# A minibinder for the core-binding domain of XerC 2

The target is the core-binding domain of tyrosine recombinase XerC 2 from *Ralstonia nicotianae*.

Target sequence: LVLTRYMEAHFEALLVTGYSADTVRARRISIRRFIVWCEERGIAQPADVTRAVLERYQRHLFYYRKPNGAPLTLGSQHGALAPLKTWFKWLA

Starting binder: SSVFENLSKSDIKKAIKEVKKAKKAKSSSEELAKKLKEVFGPENYFLFFFDYGQLLVNNDYDELIKEFEKEL

Predicted starting complex, target first:
């Protein structure tokens, strides 16, 4: 809940700076998935979202297997991480 | 922290060789990633991907070489 409010503030800032609605929508999906992952692990406050947490999430993405058994592509891993790194910098 | 703090110059030179081979062979980013993981080891590879993953995903061989050469 708290992380969700910070995410929404970030997206308001992105829209003001001219990011497209489609870009914001895609980033929202990526950040929402990360927030759910964090909440499942008791990471609930912005101060708890550290570089180490992002590195743990990266390992999670690397070892994730889709229902068909295939790993995520490097592009998918990067696409999920890049918005989080931007959001993390904004939170600081 | 920089991934390069944990790598020897020998490892960095090996990484440059692998990128040059990948450029010549037009290897996929997935193939190059496997080679870099062998050179760096898994923990340093994760640090590398965290900071430089866009270059790898985009097959930006020349920029990867430039980044590695800065550390020699």
């Amino acid at each position: 809940l708290v992380l969700t409010r910070y995410m929404e503030a970030h997206f308001e800032a992105l829209l003001v700076t001219g990011y497209s609605a489609d870009t914001v929508r895609a980033r929202r999906i990526s950040i929402r998935r990360f927030i759910v992952w964090c909440e499942e692990r008791g990471i609930a406050q912005p101060a708890d979202v550290t570089r180490a947490v992002l590195e743990r999430y990266q390992r999670h993405l690397f070892y994730y297997r889709k229902p068909n058994g295939a790993p995520l592509t490097l592009g998918s891993q990067h696409g999920a991480l890049a918005p989080l790194k931007t959001w993390f910098k904004w939170l600081a | 922290s920089s991934v390069f703090e944990n790598l020897s110059k020998s490892d960095i030179k090996k990484a440059i060789k692998e990128v040059k081979k990948a450029k010549k062979a037009k290897s996929s980013s997935e193939e190059l990633a496997k080679k870099l993981k062998e050179v760096f080891g898994p923990e340093n590879y994760f640090l590398f991907f965290f900071d430089y993953g866009q270059l790898l995903v985009n097959n930006d061989y020349d920029e990867l070489i430039k980044e590695f050469e800065k550390e020699l």

All structures and changes in binding described here are predictions, not measurements.

## Step 1: Phe50→Gln and Asp51→Val

In the starting binder, the first reference, Phe50 lies against the target's Arg51, Leu54, Glu55, Gln58 and Lys85, while neighboring Asp51 pairs with the target's Arg51. The variant is predicted to bind far less tightly. No reliable complex emerges, possibly because a broad ring and a salt bridge disappear together.

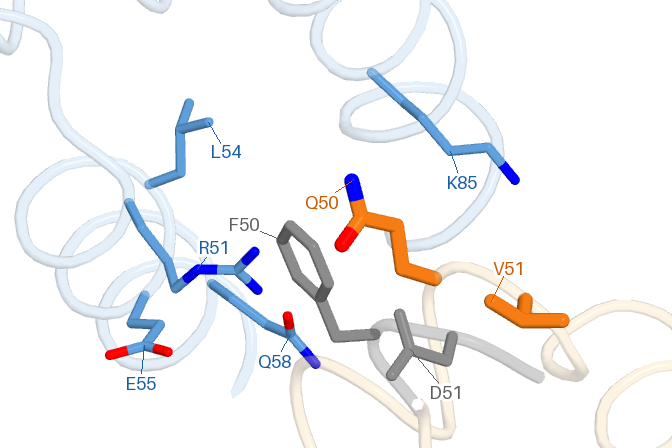
Phe50→Gln and Asp51→Val near target Arg51, Leu54, Glu55, Gln58 and Lys85, with old side chains gray, new ones orange and target residues blue. Only one of the repeated predictions is pictured each time, with dashes for its possible hydrogen bonds; the discussion ignores those that don't recur across predictions.

## Step 2: Glu30→Ile and Asp51→Gln

The binder's Glu30 hydrogen-bonds to the backbone of target Leu74, and Asp51 supplies its salt bridge. The computed effect is strongly unfavorable, and the binder's placement becomes uncertain. Isoleucine cannot make that hydrogen bond, and glutamine lacks the charge; either could be responsible.

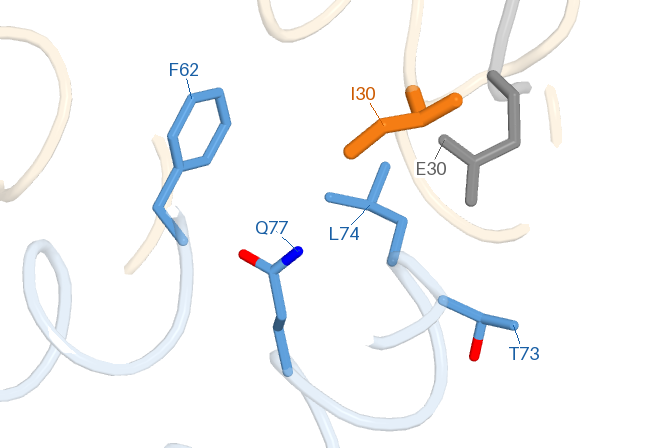
Glu30→Ile beside target Thr73, Leu74 and Gln77.

## Step 3: Ser1→Tyr and Phe50→Trp

The binder's Ser1 only grazes target Arg51, whereas Phe50 is extensively engaged. Predicted binding suffers greatly, with no dependable docking. Tryptophan may be too bulky for the site, although tyrosine could contribute.

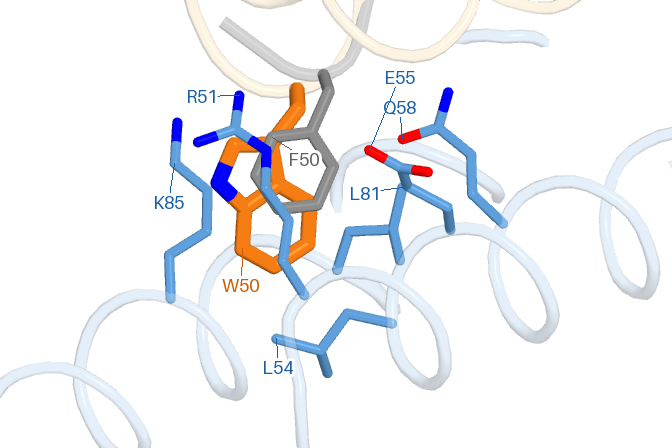
Phe50→Trp among target Leu54, Glu55, Gln58 and Lys85.

## Step 4: Glu30→Val, Lys37→Trp, Glu43→Asp and Val57→His

Glu30 holds the backbone of target Leu74, Lys37 brushes target Phe62, Glu43 pairs with target Arg59, and Val57 rests on target Leu74, Gly75 and His78. The variant is expected to bind much less strongly. Without a credible complex, the four replacements cannot be disentangled.

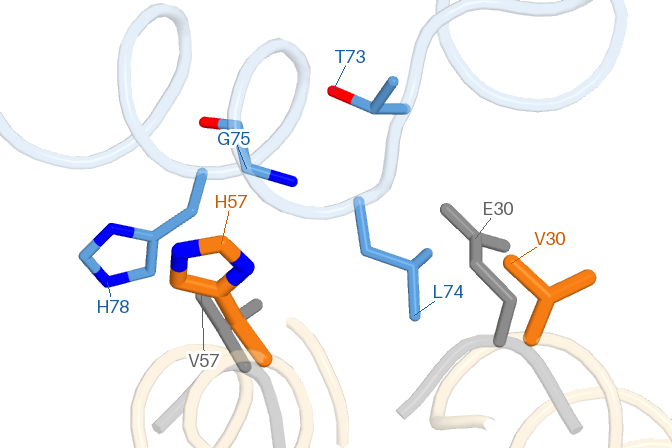
Val57→His and Glu30→Val around target Thr73, Leu74, Gly75 and His78.

## Step 5: Phe49→Lys and Asp51→Gly

The binder's Phe49 covers target Leu74, Gln77, His78 and Leu81; Asp51 pairs with target Arg51. When the replacements are modeled, the complex is severely destabilized and its geometry unresolved. Lysine probably suits this partly nonpolar patch poorly, while glycine removes the salt bridge and may loosen the helix.

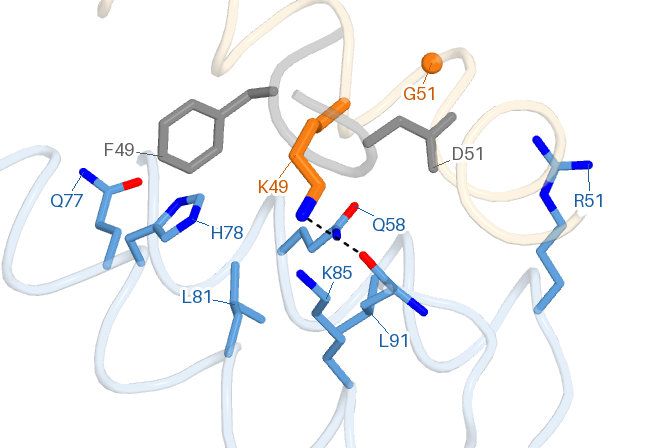
Phe49→Lys and Asp51→Gly near target Arg51, Gln77, His78 and Leu81.

## Step 6: Glu43→Asp and Gln54→Lys

The binder's Glu43 forms a salt bridge with target Arg59, and its Gln54 leans on target His78. The variant is predicted to bind more tightly and becomes the reference. Lys54 keeps the histidine contact, while the shorter Asp43 scarcely reaches Arg59, so the contacts do not explain the gain.

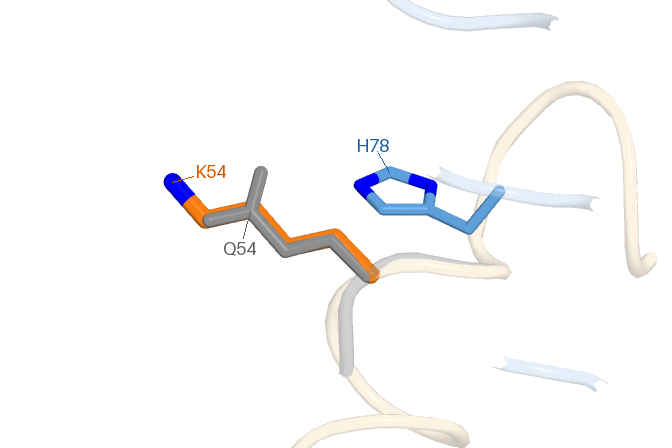
Gln54→Lys beside target His78.

## Step 7: Asp51→Ile and Val57→Ser

Asp51 still pairs with target Arg51, and Val57 sits against target Leu74, Gly75 and His78. The modeled effect is highly unfavorable, leaving no trustworthy arrangement. A charged position turns nonpolar and a nonpolar one polar, plausibly mismatching both sites.

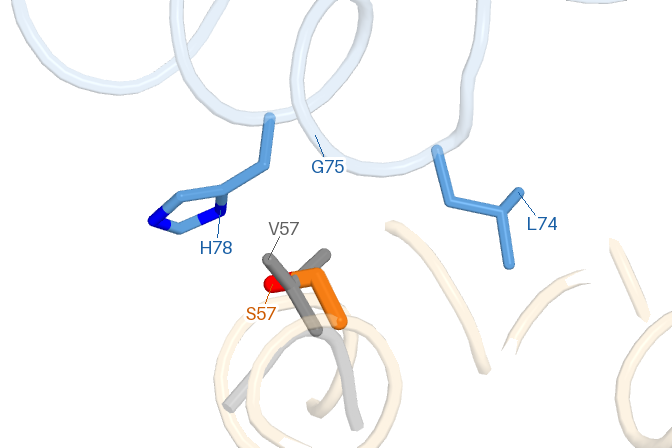
Val57→Ser beside target Leu74, Gly75 and His78.

## Step 8: Glu30→Asp, Ala33→Gly, Tyr45→Phe and Glu71→Asn

Glu30 bonds to the backbone of target Leu74, a residue that Ala33 and Tyr45 only skim; Glu71 has no lasting target contact. Predicted binding improves, and all four replacements enter the reference.

Asp30 keeps the hydrogen bond and adds contact with target Thr73. Leu74 begins a helix, where exposed backbone amides welcome a carboxylate, and the shorter acid may draw the partners closer. The binder's Lys37 also settles on target Phe62, while Phe46 loses its packing with target Gln58 and Phe49 with target Leu81. No single replacement can be credited.

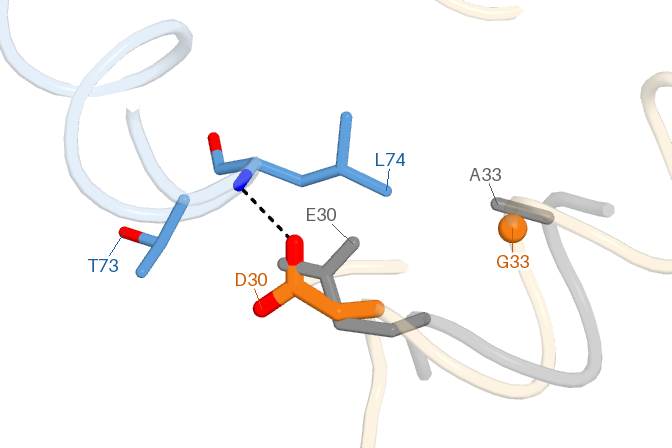
Glu30→Asp and Ala33→Gly near target Thr73 and Leu74.

## Step 9: Phe50→Trp and Val57→Arg

Phe50 occupies the patch around target Leu54, and Val57 the one around target Gly75. The variant is computed to bind far less strongly and finds no convincing position. Both side chains grow, suggesting crowding at one site or both.

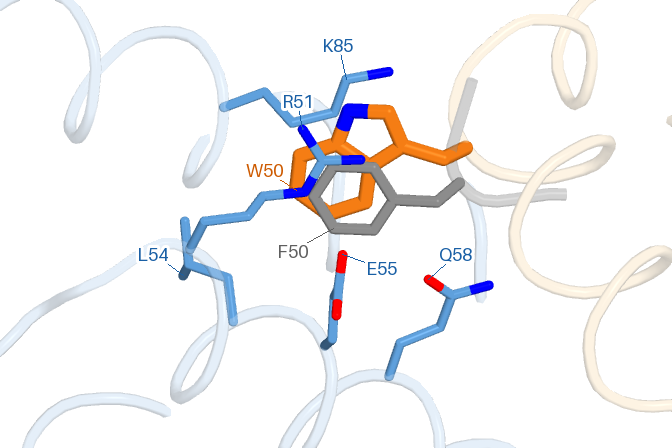
Phe50→Trp among target Arg51, Leu54, Glu55, Gln58 and Lys85.

## Step 10: Phe46→Gln and Phe50→Arg

The binder's Phe46 lies on target Arg59, Phe62 and Tyr63, and Phe50 on the adjoining patch. In the model, the complex is destabilized. Gln46 packs only against Phe62. Arg50 gains a salt bridge to target Glu55 but gives up the ring's packing, and Asp51 loses its own bridge. Both backbone hydrogen bonds, to target Gln58 and Lys85, persist. One new ion pair apparently cannot repay these losses.

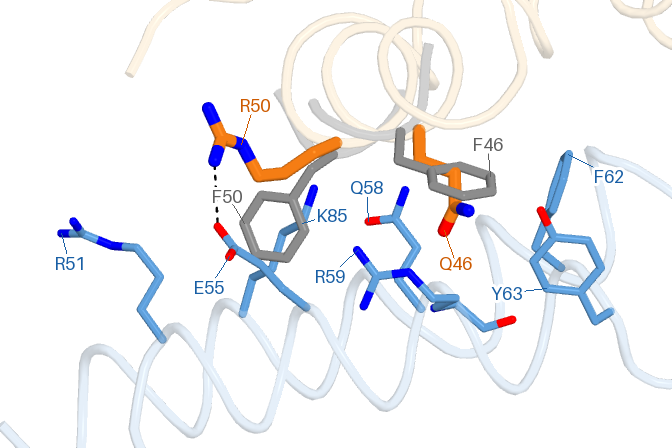
Phe50→Arg and Phe46→Gln near target Glu55, Gln58, Arg59, Phe62 and Lys85.

## Step 11: Pro42→Glu and Phe46→Leu

The binder's Pro42 makes no persistent target contact, while Phe46 meets target Arg59, Phe62 and Tyr63. The variant is predicted to bind more tightly and takes over as the reference.

Glu42 lies against Phe62 and Tyr63 and hydrogen-bonds to the tyrosine. Leu46 gives up Tyr63 but packs against target Gln58, Arg59 and Phe62, retaining the backbone bond to Gln58. The two seem to share the surface, with leucine preserving nonpolar coverage and glutamate adding a polar link.

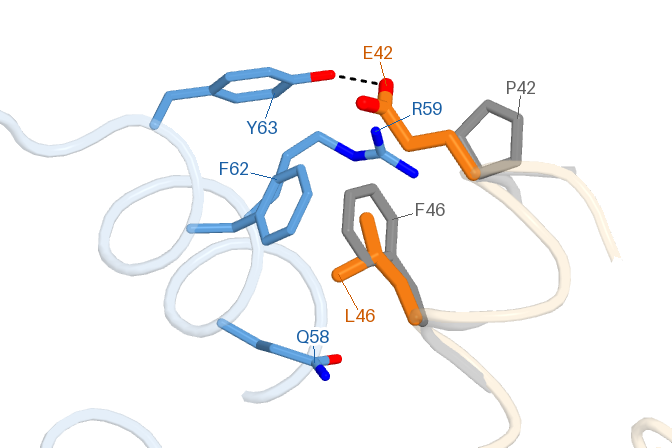
Phe46→Leu and Pro42→Glu against target Gln58, Arg59, Phe62 and Tyr63.

## Step 12: Ser29→Gly and Asp30→Leu

Ser29 lightly touches target Leu74, whose backbone bonds to Asp30. The predicted effect is strongly unfavorable. Leu30 still contacts Leu74 but loses the hydrogen bond and target Thr73, and Phe49 slips from target Gln77. Nonpolar contact seems a poor substitute for that bond, though glycine may also weaken the helix.

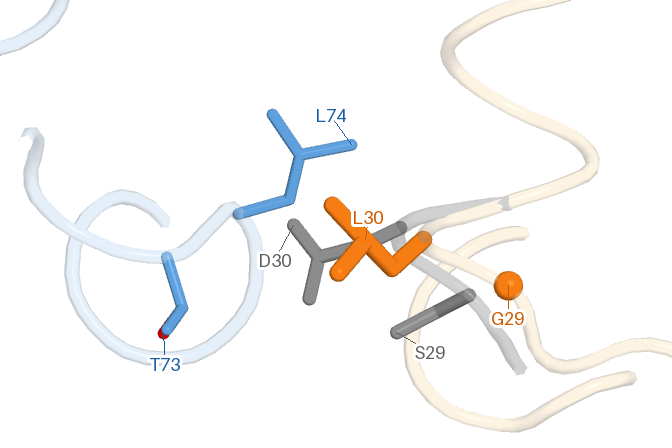
Asp30→Leu and Ser29→Gly near target Thr73 and Leu74.

## Step 13: Lys37→Leu and Asn59→Lys

The binder's Lys37 rests on target Phe62; its Asn59, in a loop, has no steady partner. Computed binding is essentially unaffected, and the reference stands. Leu37 keeps the contact, suggesting that the ring needs only a hydrocarbon neighbor. A new salt bridge from Glu42 to target Arg59 brings no evident net gain.

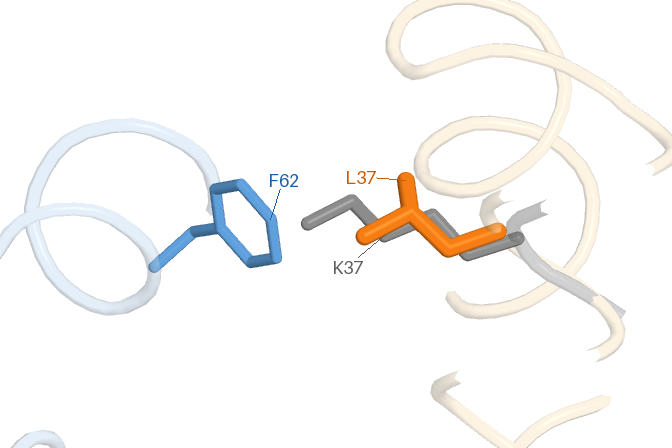
Lys37→Leu beside target Phe62.

## Step 14: Gly33→Tyr, Leu47→Ala, Phe50→Tyr and Lys54→Met

Gly33 and Leu47 graze target Leu74 and Glu55, respectively; Phe50 fills its patch, and Lys54 contacts target His78. The variant is expected to bind far less strongly, with no well-defined complex. Either tyrosine might crowd the interface, but the cause remains open.

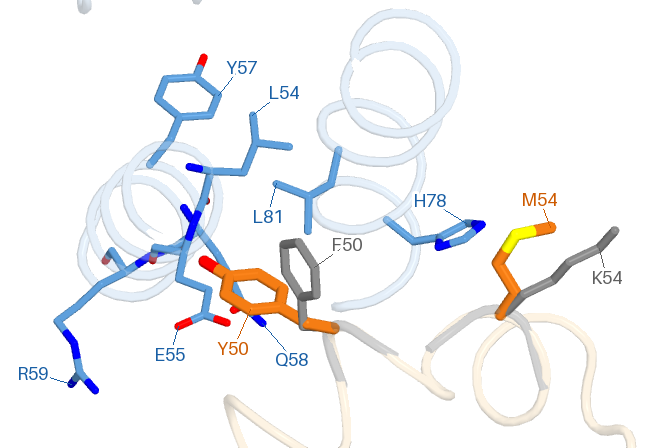
Phe50→Tyr and Lys54→Met, overlaid on the reference's pose, near target Leu54, Glu55, Gln58 and His78.

## Step 15: Asn6→Lys and Lys13→Glu

Neither Asn6, in a binder loop, nor Lys13, in its first helix, regularly meets the target. When both replacements are modeled, the complex is about as stable as before, and the reference is kept. The new residues also stay out of contact, which probably explains the indifference to charge.

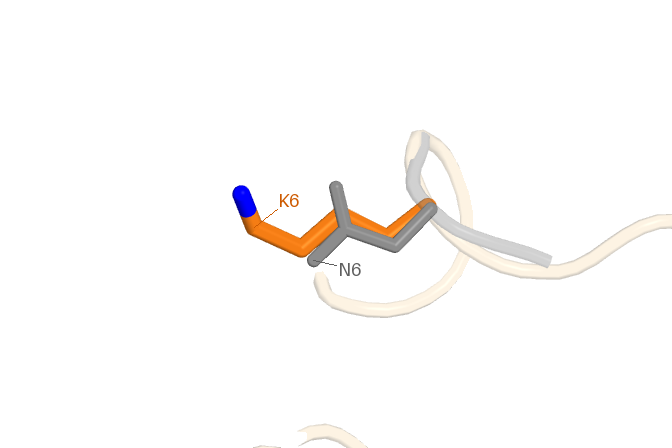
Asn6→Lys, with no target residue close enough to draw.

## Step 16: Lys37→Ile and Lys54→Ser

The binder's two lysines contact target Phe62 and His78, respectively. The variant is predicted to bind about as tightly as the reference, which remains. Ile37 holds Phe62, but Ser54 hardly reaches His78. Phe45 gains packing with target Phe62 while Phe49 loses target Gln77, so small shifts may cancel.

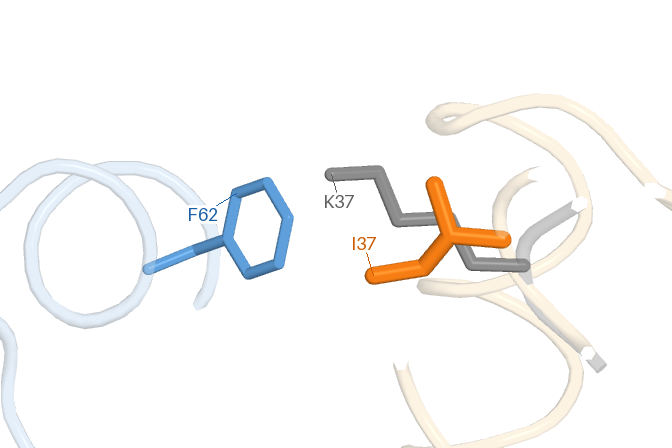
Lys37→Ile beside target Phe62.

## Step 17: Asp30→Thr and Phe50→Met

Asp30 engages target Thr73 and Leu74, and Phe50 spans target Arg51 to Lys85 across its patch. The computed effect is severely unfavorable. Met50 preserves most of the ring's contacts except Arg51, whereas Thr30 loses the hydrogen bond and nearly all contact. Phe49 again leaves target Gln77. The resemblance to step 12 points toward position 30, without clearing methionine.

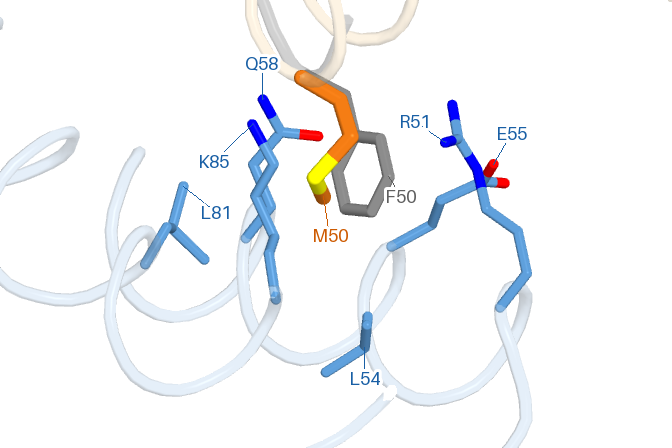
Phe50→Met among target Arg51, Leu54, Glu55, Gln58 and Lys85.

## Step 18: Phe50→Asn and Asp51→Arg

Phe50 supplies broad packing, and Asp51 the salt bridge to target Arg51. Predicted binding suffers, and the reference is unchanged. Asn50 adds a hydrogen bond to target Lys85 but forfeits the packing. The binder's new arginine finds no stable partner, perhaps repelled by the target's Arg51. Closer contact between Phe45 and target Phe62 evidently does not compensate.

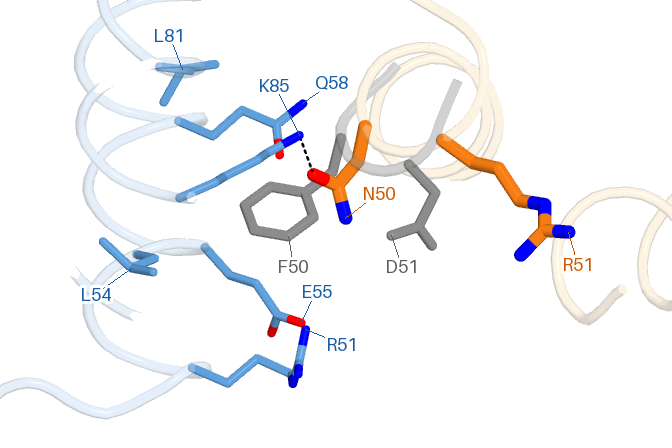
Phe50→Asn and Asp51→Arg near target Arg51, Leu54, Glu55 and Lys85.

## The resulting design

The best design, from step 11, carries Glu30→Asp, Ala33→Gly, Pro42→Glu, Glu43→Asp, Tyr45→Phe, Phe46→Leu, Gln54→Lys and Glu71→Asn. It is predicted to bind far better than the starting binder, with a confidently modeled interface in which Asp43 does form a salt bridge with target Arg59.

Final binder: SSVFENLSKSDIKKAIKEVKKAKKAKSSSDELGKKLKEVFGEDNFLLFFFDYGKLLVNNDYDELIKEFEKNL

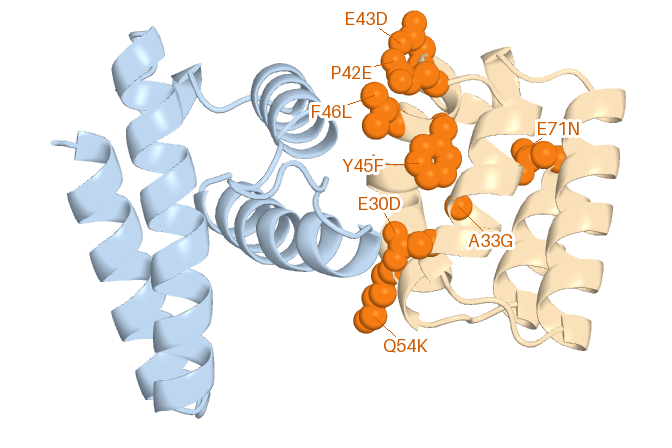
The final complex, with the target pale blue, the binder pale orange and side chains that differ from the start as orange spheres.

## What the target asks of a binder

The predictions favor a nonpolar face on the binder's third helix. Phe50 covers the patch around target Leu54, Phe49 and the compact Val57 meet target Leu74 and His78, and Leu46 lies against target Gln58, Arg59 and Phe62.

They also favor well-placed acids around that face: Asp30 at the backbone of target Leu74, Glu42 at target Tyr63, Asp43 at target Arg59 and Asp51 at target Arg51. Binder position 37 accepts lysine, leucine or isoleucine against target Phe62, and position 54 appears to tolerate lysine or serine.

The models discourage removing the carboxylate at binder position 30 or 51, replacing Phe49 with lysine, exchanging Phe50 even for another aromatic residue, and putting polar or bulky residues at position 57. Because replacements always came in groups, these preferences are inferences, firmest where different combinations repeat the same outcome.